The target is a DUF2384 domain-containing protein from Sphingomonas.

Target sequence, possibly one domain of the protein: MTAEQLDELISEMTRRHRTSVEQLTRMLATDEGSNVYELAAKVAGPGVRAADWLTTAQIGLGGAVPAVLALEADGRERVMTFLMQIDQGVFV

Starting nanobody, numbered sequentially along the chain: QVQLVESGGGLVQPGGRLRLSCAASGFTSNNVWIQWYRQSPGTERELVAAILMKSGFTDYGDSVKGRFTISRDNAKTTVYLEMNSLKPEDTATYYCSALHNNKEYWGRGTQVTVSS

A model of the two together, with the target as the first chain:
Amino acid sequence: MTAEQLDELISEMTRRHRTSVEQLTRMLATDEGSNVYELAAKVAGPGVRAADWLTTAQIGLGGAVPAVLALEADGRERVMTFLMQIDQGVFV
Amino acid sequence: QVQLVESGGGLVQPGGRLRLSCAASGFTSNNVWIQWYRQSPGTERELVAAILMKSGFTDYGDSVKGRFTISRDNAKTTVYLEMNSLKPEDTATYYCSALHNNKEYWGRGTQVTVSS
Repeated sequence: MTAEQLDELISEMTRRHRTSVEQLTRMLATDEGSNVYELAAKVAGPGVRAADWLTTAQIGLGGAVPAVLALEADGRERVMTFLMQIDQGVFV
Repeated sequence: QVQLVESGGGLVQPGGRLRLSCAASGFTSNNVWIQWYRQSPGTERELVAAILMKSGFTDYGDSVKGRFTISRDNAKTTVYLEMNSLKPEDTATYYCSALHNNKEYWGRGTQVTVSS
């Protein structure tokens, strides 16, 4: 791996991290976002674990990123339903 | 109706300090992400600092870490940006911005000029 290739990889990782922070903060800046976070924290673990789950594309949500999907009422319902299914031991 | 009003800008010497305020009104909850952006002529807007009003979680741009501090007063619905060790490169129009319920709001900006 060249120094140029490594710089490109690190730049892309930095950009992805910034995107994840933006997605999470936008969701948490909604009146419903706290409820989504709390259920994600119960299922995946609090803090960074919930943040990672919420900002990672989920196969069970058709490849959608939960924090993005949760910005709208219909998408938020899908995220909450999926989390409740996981919490109750129903895997998808 | 949501309003964001910046204040506290001005002219200051290098090494000096200023405190900016963003008075936010019209929000019905504290689920609000308040941001300070800055822009110099001919450049893109740059994130300076941000805070989630409900939790106090903060984020900072790399160029201001260790020099600037963002804080909040939920009782007044006001966000502060304490700017220390100011450099000529910090000269810009500073904008208060808010994200709430998937809507974005902007203030009119306040000028900060760092010059000897």

Every structure and every effect on binding described here comes from computation, not experiment.

## Trial 1: Leu52 to Val

Predicted binding with Leu52 to Val in the binder worsens sharply. In the starting design, which is the running best for now, Leu52 in CDR2 rests against the target's Leu28. With valine, the nanobody has no reliable modelled position on the target. Valine is shorter and branches next to the backbone, so with these neighbours it may reach the hydrophobic patch poorly.

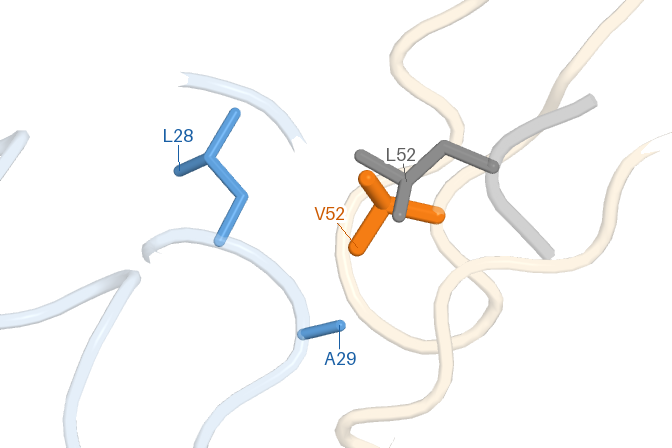
Leu52 to Val near target Leu28 and Ala29, with the old side chain gray, the new one orange and target residues blue. Throughout, dashed lines are the polar contacts of just the one model drawn; the text goes by what most predictions agree on, which may be fewer bonds.

## Trial 2: Ser29 to Glu, Val32 to Phe, Leu52 to His

When Ser29 to Glu, Val32 to Phe and Leu52 to His enter the running best, computed binding declines steeply. Originally, Ser29 hydrogen-bonds to the target's Asp31, Val32 grazes its Ala29 and Leu52 meets its Leu28. The variant yields no dependable complex. Glutamate could repel Asp31, phenylalanine adds bulk and histidine brings polarity to a hydrophobic contact, but these effects cannot be separated.

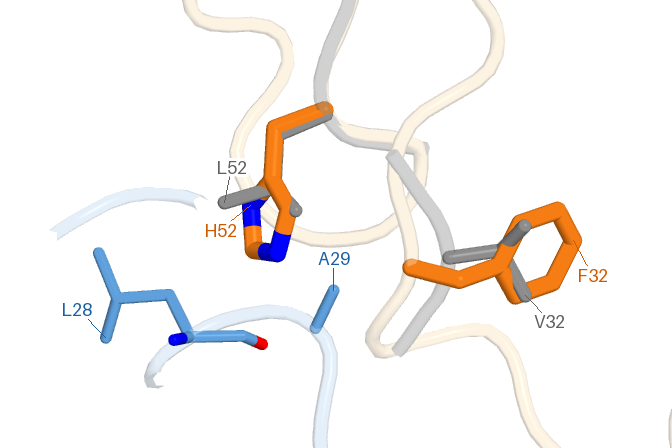
Leu52 to His and Val32 to Phe, overlaid on the earlier pose near target Leu28 and Ala29.

## Trial 3: Asn31 to His, Lys54 to Gln, Asn102 to Arg

Versus the running best, the variant with Asn31 to His, Lys54 to Gln and Asn102 to Arg is predicted to be much the weaker binder. The binder's Asn31 lies along target residues Ala29 to Asp31 and hydrogen-bonds to that aspartate. Lys54 hydrogen-bonds to target Ser34, and Asn102 touches target Leu71. Contacts from all three CDRs change at once, and the variant's placement is too uncertain to show which matters.

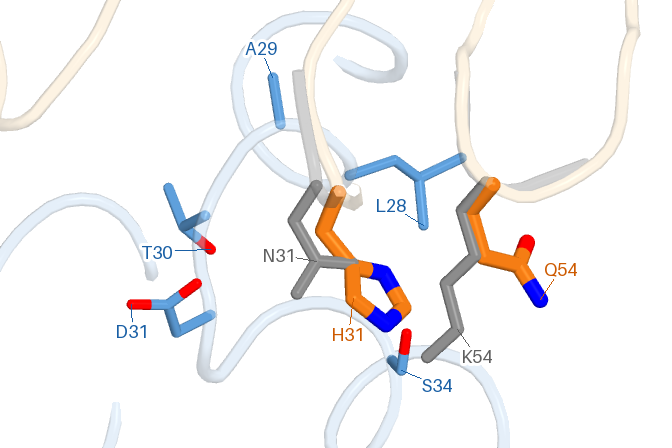
Asn31 to His and Lys54 to Gln, overlaid on the earlier pose near target Asp31 and Ser34.

## Trial 4: Asn102 to Tyr

Asn102 to Tyr, compared with the running best, produces far looser predicted binding. This CDR3 asparagine contacts the target's Leu71. An aromatic ring might seem a good partner for leucine, yet no convincing binding arrangement emerges. The asparagine may help shape the loop, although its contact alone does not explain so large a loss.

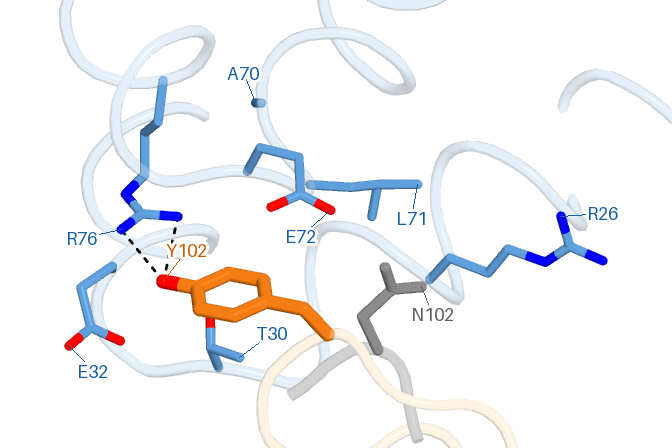
Asn102 to Tyr, with target residues including Arg26, Leu71 and Glu72.

## Trial 5: Asp59 to Leu

Modelled binding with Asp59 to Leu worsens greatly. Asp59, in CDR2, has no consistent contact with the target in the starting design, and the leucine variant cannot be placed reliably. The contacts offer no explanation for the result in this sequence.

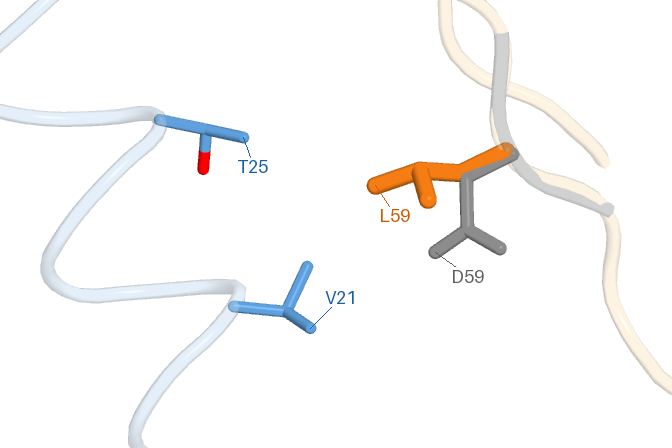
Asp59 to Leu, overlaid on the earlier pose near target Val21 and Thr25.

## Trial 6: Ser29 to Asn, Phe57 to Tyr, Leu99 to Tyr

When Ser29 to Asn, Phe57 to Tyr and Leu99 to Tyr are introduced, predicted binding falls far below that of the running best. Besides the serine's hydrogen bond to target Asp31, these positions supply two nonpolar contacts: Phe57 with target Thr25 and Leu99 with target Arg26. Each new side chain is larger, so crowding is possible, but without a trustworthy complex none can be singled out.

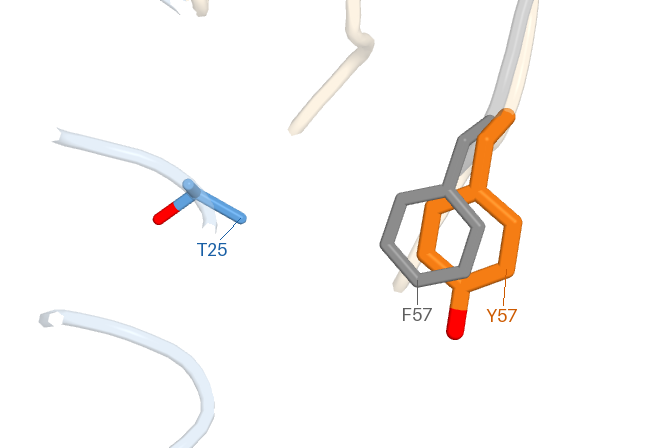
Phe57 to Tyr, overlaid on the earlier pose beside target Thr25.

## Trial 7: Leu52 to Asn, Leu99 to Phe, Asn101 to Ser

The variant with Leu52 to Asn, Leu99 to Phe and Asn101 to Ser is expected to bind much more weakly than the running best. The two leucines normally lean on target Leu28 and Arg26. Asn101 makes a backbone-to-backbone hydrogen bond with target Ala29 and also bonds to both the backbone and side chain of target Asp31. The variant has no settled position. Serine may be too short to sustain that network, though either leucine replacement could also be responsible.

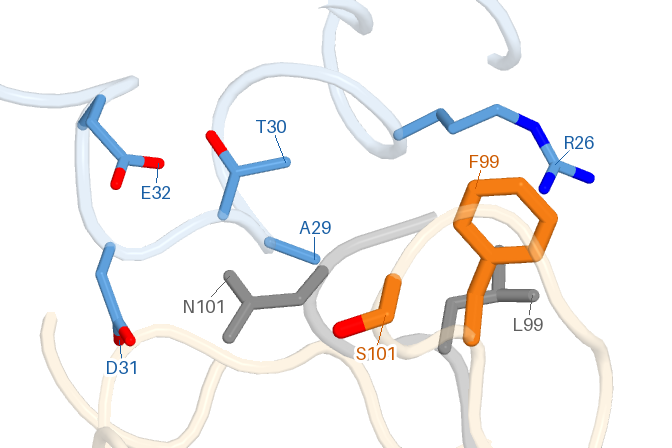
Leu99 to Phe and Asn101 to Ser, overlaid on the earlier pose near target Arg26, Ala29 and Asp31.

## Trial 8: Leu99 to Trp

Leu99 to Trp produces much looser computed binding than the running best. Leucine fits against the target's Arg26, whose long side chain offers nonpolar surface as well as charge. Tryptophan gives no credible complex. Taken with the tyrosine and phenylalanine combinations, this suggests that position 99 has little room for a ring.

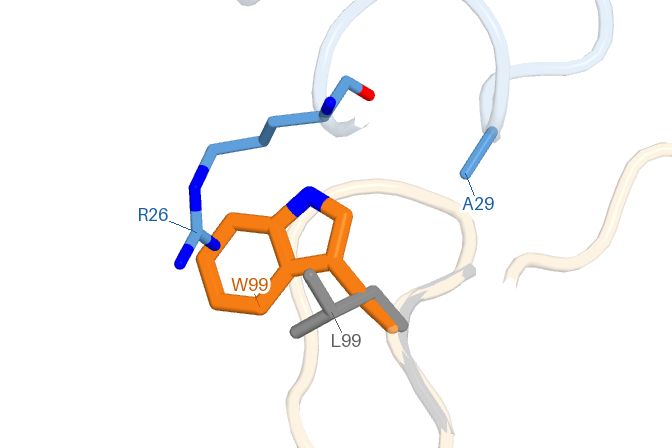
Leu99 to Trp, overlaid on the earlier pose near target Arg26 and Ala29.

## Trial 9: Leu52 to Phe

Predicted binding with Leu52 to Phe worsens. The ring keeps the contact with target Leu28 and extends to target Ala29, while the binder's Glu104 gains a salt bridge with target Arg26. These additions do not explain the decline. The ring may fit awkwardly, and more contacts need not make a better interface.

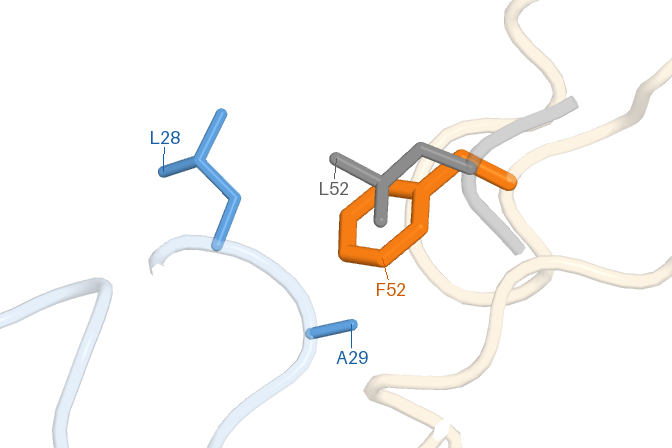
Leu52 to Phe beside target Leu28 and Ala29.

## Trial 10: Leu52 to Phe, Phe57 to Leu, Asn102 to Leu

When Leu52 to Phe, Phe57 to Leu and Asn102 to Leu go into the running best, modelled binding declines heavily. The original residues touch target Leu28, Thr25 and Leu71, respectively, whereas the variant finds no clear seat. Phe52 alone still gives a defined complex, so one or both new leucines probably add to the damage.

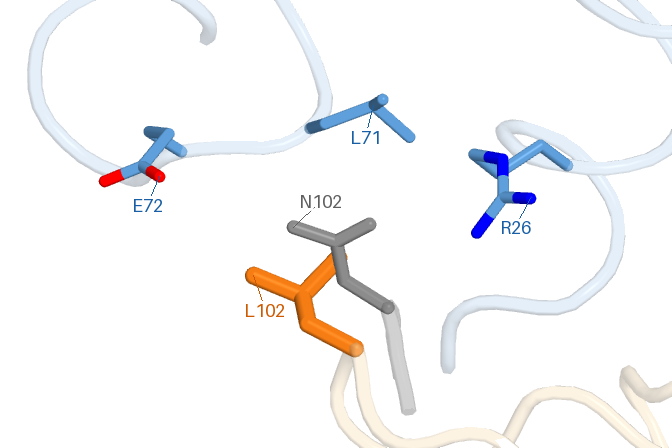
Asn102 to Leu, overlaid on the earlier pose near target Arg26, Leu71 and Glu72.

## Trial 11: Ser29 to Asp

Versus the running best, the Ser29 to Asp variant is predicted to be a far weaker binder. The serine hydroxyl can donate a hydrogen bond to the target's Asp31. Aspartate ordinarily cannot, and it brings a like charge. No reliable complex is found, so repulsion is an inference, though one consistent with the glutamate combination in trial 2.

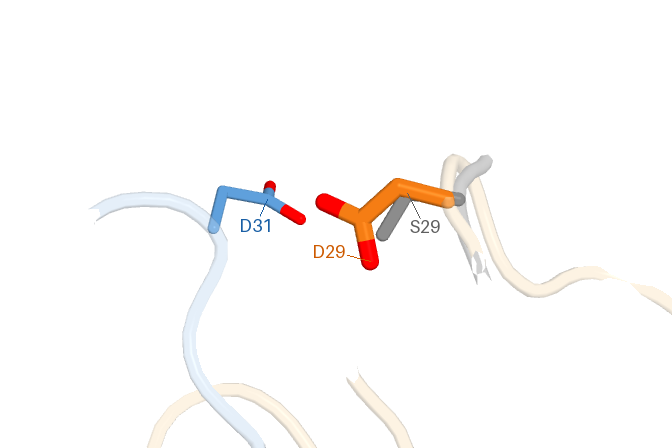
Ser29 to Asp, overlaid on the earlier pose beside target Asp31.

## Trial 12: Leu52 to Ile

Leu52 to Ile, set against the running best, produces far looser predicted binding. Leucine contacts target Leu28, while its isomer leaves the nanobody's placement in doubt. Since the two match in size and are both hydrophobic, shape probably matters. Like valine, isoleucine branches beside the backbone, which may not suit the starting design's geometry.

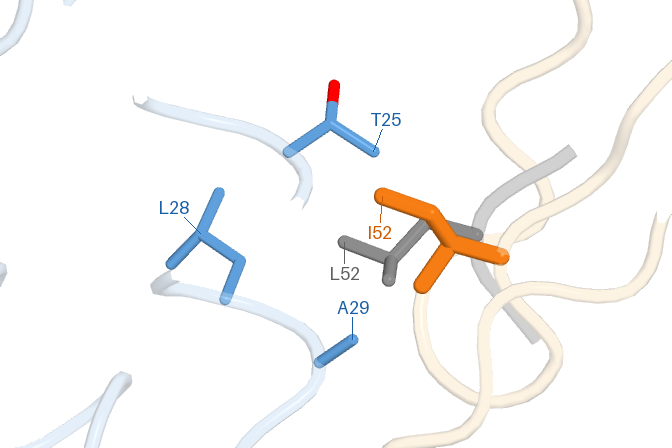
Leu52 to Ile near target Thr25, Leu28 and Ala29.

## Trial 13: Trp33 to Asn, Asn101 to Tyr, Asn102 to Arg

Computed binding with Trp33 to Asn, Asn101 to Tyr and Asn102 to Arg worsens markedly. The replacements remove the ring that covers target Thr25, the amide beside target Asp31 and the residue touching target Leu71. The variant cannot be positioned with any certainty. Two bulky side chains in succession might distort CDR3, but the change at position 33 could matter too.

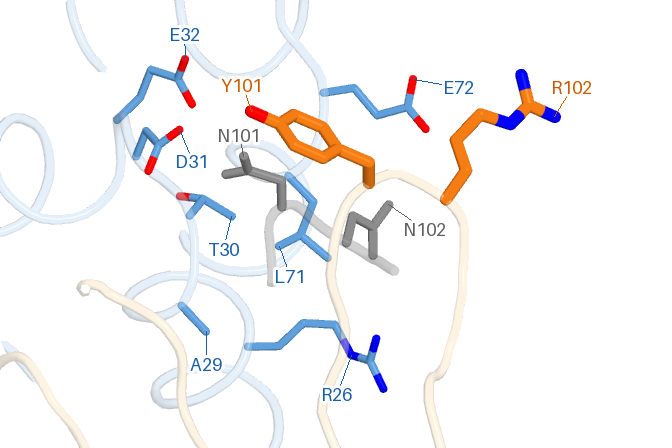
Asn101 to Tyr and Asn102 to Arg, overlaid on the earlier pose near target Asp31 and Leu71.

## Trial 14: Asn31 to Tyr, Trp33 to Phe, His100 to Tyr

When Asn31 to Tyr, Trp33 to Phe and His100 to Tyr are made in the running best, predicted binding drops sharply. Beforehand, Asn31 hydrogen-bonds to target Asp31, Trp33 lies on target Thr25, and His100 only brushes target Ala29 and Asp31. No dependable complex remains. As in trial 3, a ring takes the place of Asn31, but neither trial isolates that replacement.

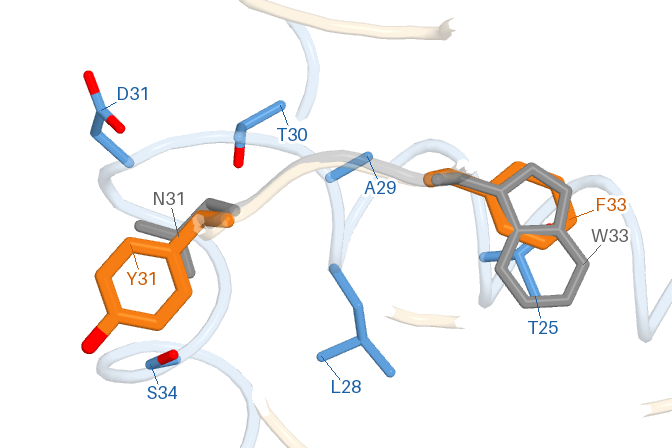
Asn31 to Tyr and Trp33 to Phe, overlaid on the earlier pose near target Thr25, Asp31 and Ser34.

## Trial 15: Trp33 to Arg, Ile34 to Met, Leu52 to Val

Versus the running best, the variant with Trp33 to Arg, Ile34 to Met and Leu52 to Val is predicted to be the stronger binder. Where tryptophan simply rested on target Thr25, Arg33 hydrogen-bonds to it and forms a salt bridge with target Glu22, on the neighbouring helical turn. Position 52 shifts its contact from target Leu28 to Thr25. Position 34 has no regular target contact before or after.

Val52 alone is strongly unfavorable in trial 1, so its effect evidently depends on its companions. The salt bridge is a plausible source of the gain, but no single replacement can take the credit. All three are carried forward as the new running best.

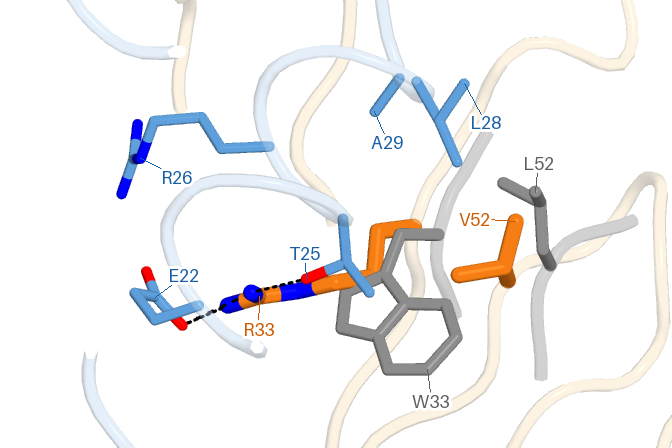
Trp33 to Arg and Leu52 to Val, with target residues including Glu22, Thr25 and Leu28.

## Trial 16: Asn101 to Gln

Asn101 to Gln, compared with the running best, produces roughly equivalent predicted binding. Glutamine preserves the hydrogen bonds to target Ala29 and Asp31 and adds close contact with Thr30 and Asp31. Elsewhere, the binder's Asn31 bonds to target Ser34, Arg33 settles against target Thr25, and Leu99 reaches target Ala29. Keeping the amide probably explains the tolerance, but the extra contacts bring no clear gain, and Asn101 stays.

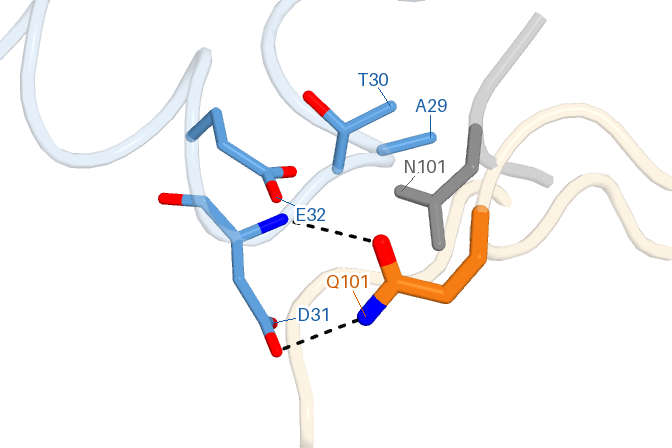
Asn101 to Gln beside target Ala29, Thr30, Asp31 and Glu32.

## Trial 17: Ser55 to Leu

Modelled binding with Ser55 to Leu improves. Serine makes no lasting contact, whereas leucine reaches the target's Leu28 and Tyr37. Covering these hydrophobic side chains is the likely benefit. Val52 also picks up target Leu28, and the Asn31 and Arg33 contacts seen in trial 16 appear here too. Leu55 joins the running best.

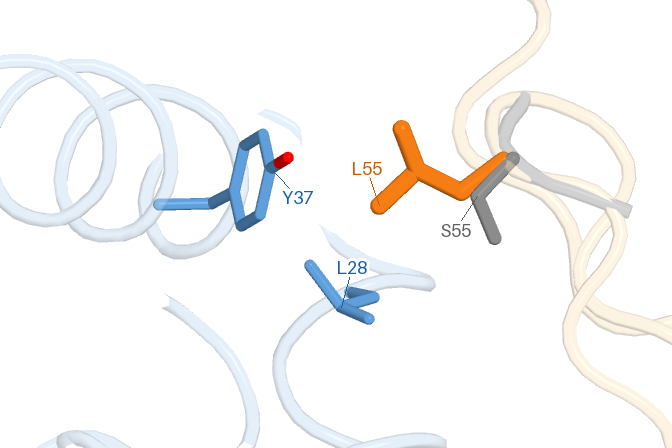
Ser55 to Leu near target Leu28 and Tyr37, with the old binder overlaid on the new pose.

## Trial 18: Asp59 to Leu

When Asp59 to Leu is introduced into the present running best, predicted binding improves. Asp59 now sits close to the target's Glu22, one negative charge beside another. Leucine removes that pairing and nestles against Glu22 and Thr25. The same replacement is very costly in trial 5, where position 59 has no steady partner, so it probably helps only once the earlier changes bring it to this helix. Leu59 is carried forward.

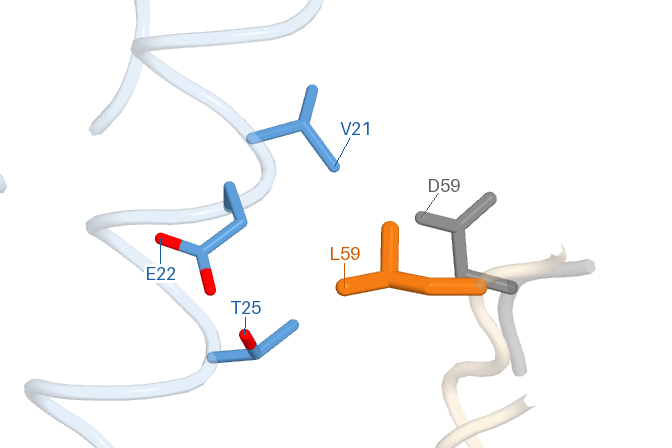
Asp59 to Leu beside target Val21, Glu22 and Thr25.

## Trial 19: Asn102 to Gly

Versus the running best, the Asn102 to Gly variant is expected to be much the weaker binder. Asn102 now only skims target Thr30, yet glycine leaves no reliable complex. So slight a contact cannot explain the loss. With tyrosine also unfavorable, a role for asparagine in shaping CDR3 is a reasonable inference, and it is retained.

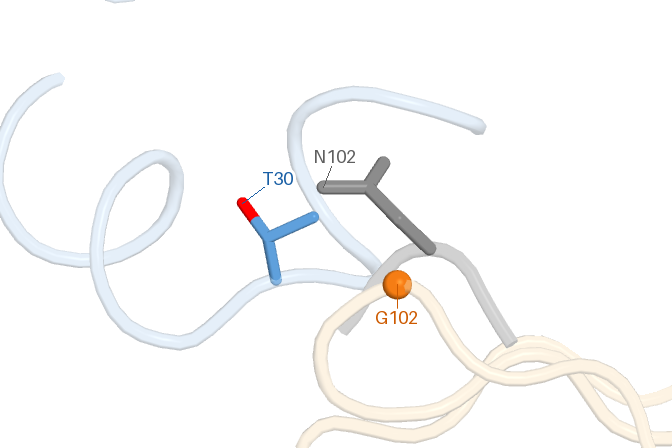
Asn102 to Gly, overlaid on the earlier pose near target Thr30.

## What the predictions favor

The overall best design comes from trial 18 and carries Trp33 to Arg, Ile34 to Met, Leu52 to Val, Ser55 to Leu and Asp59 to Leu. Its interface is modelled with confidence, and its predicted binding is far better than the starting design's.

Its sequence is: QVQLVESGGGLVQPGGRLRLSCAASGFTSNNVRMQWYRQSPGTERELVAAIVMKLGFTLYGDSVKGRFTISRDNAKTTVYLEMNSLKPEDTATYYCSALHNNKEYWGRGTQVTVSS

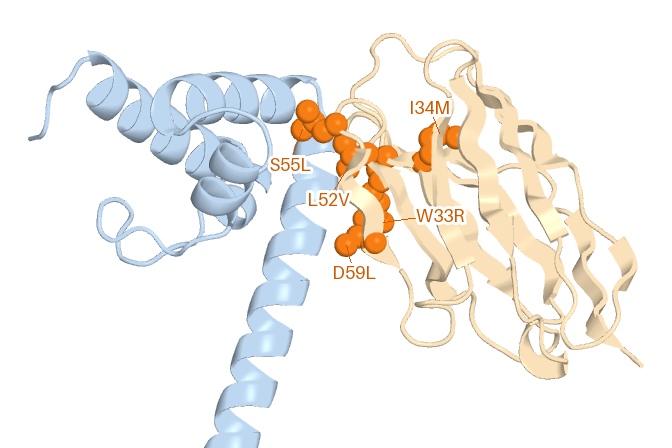
The whole final complex, with the target pale blue, the binder pale orange and side chains that differ from the start as orange spheres.

Around the target's Asp31, the predictions favor neutral hydrogen-bonding residues: the binder's Ser29, Asn31 and an amide at 101, either asparagine or glutamine. Along the adjoining helical surface they favor nonpolar side chains. Val52 meets target Thr25 and Leu28, Leu55 meets Leu28 and Tyr37, Phe57 meets Leu28, Gly47 and Ala51, Leu59 meets Glu22 and Thr25, and Leu99 meets Arg26 and Ala29.

Complementary charges accompany this packing. The binder's Arg33 pairs with target Glu22, Lys54 with Glu38 while also bonding to Ser34, and framework Asp62 with Arg18. Two like-charge pairings remain: the binder's Arg33 near target Arg26, and its Lys65 near target Arg18.

The predictions discourage acidic residues facing the target's Asp31 or Glu22, a large ring at binder position 99, and replacing Asn102. They favor Val52 and Leu59 only in combination with other changes, since each alone is strongly unfavorable in the starting design.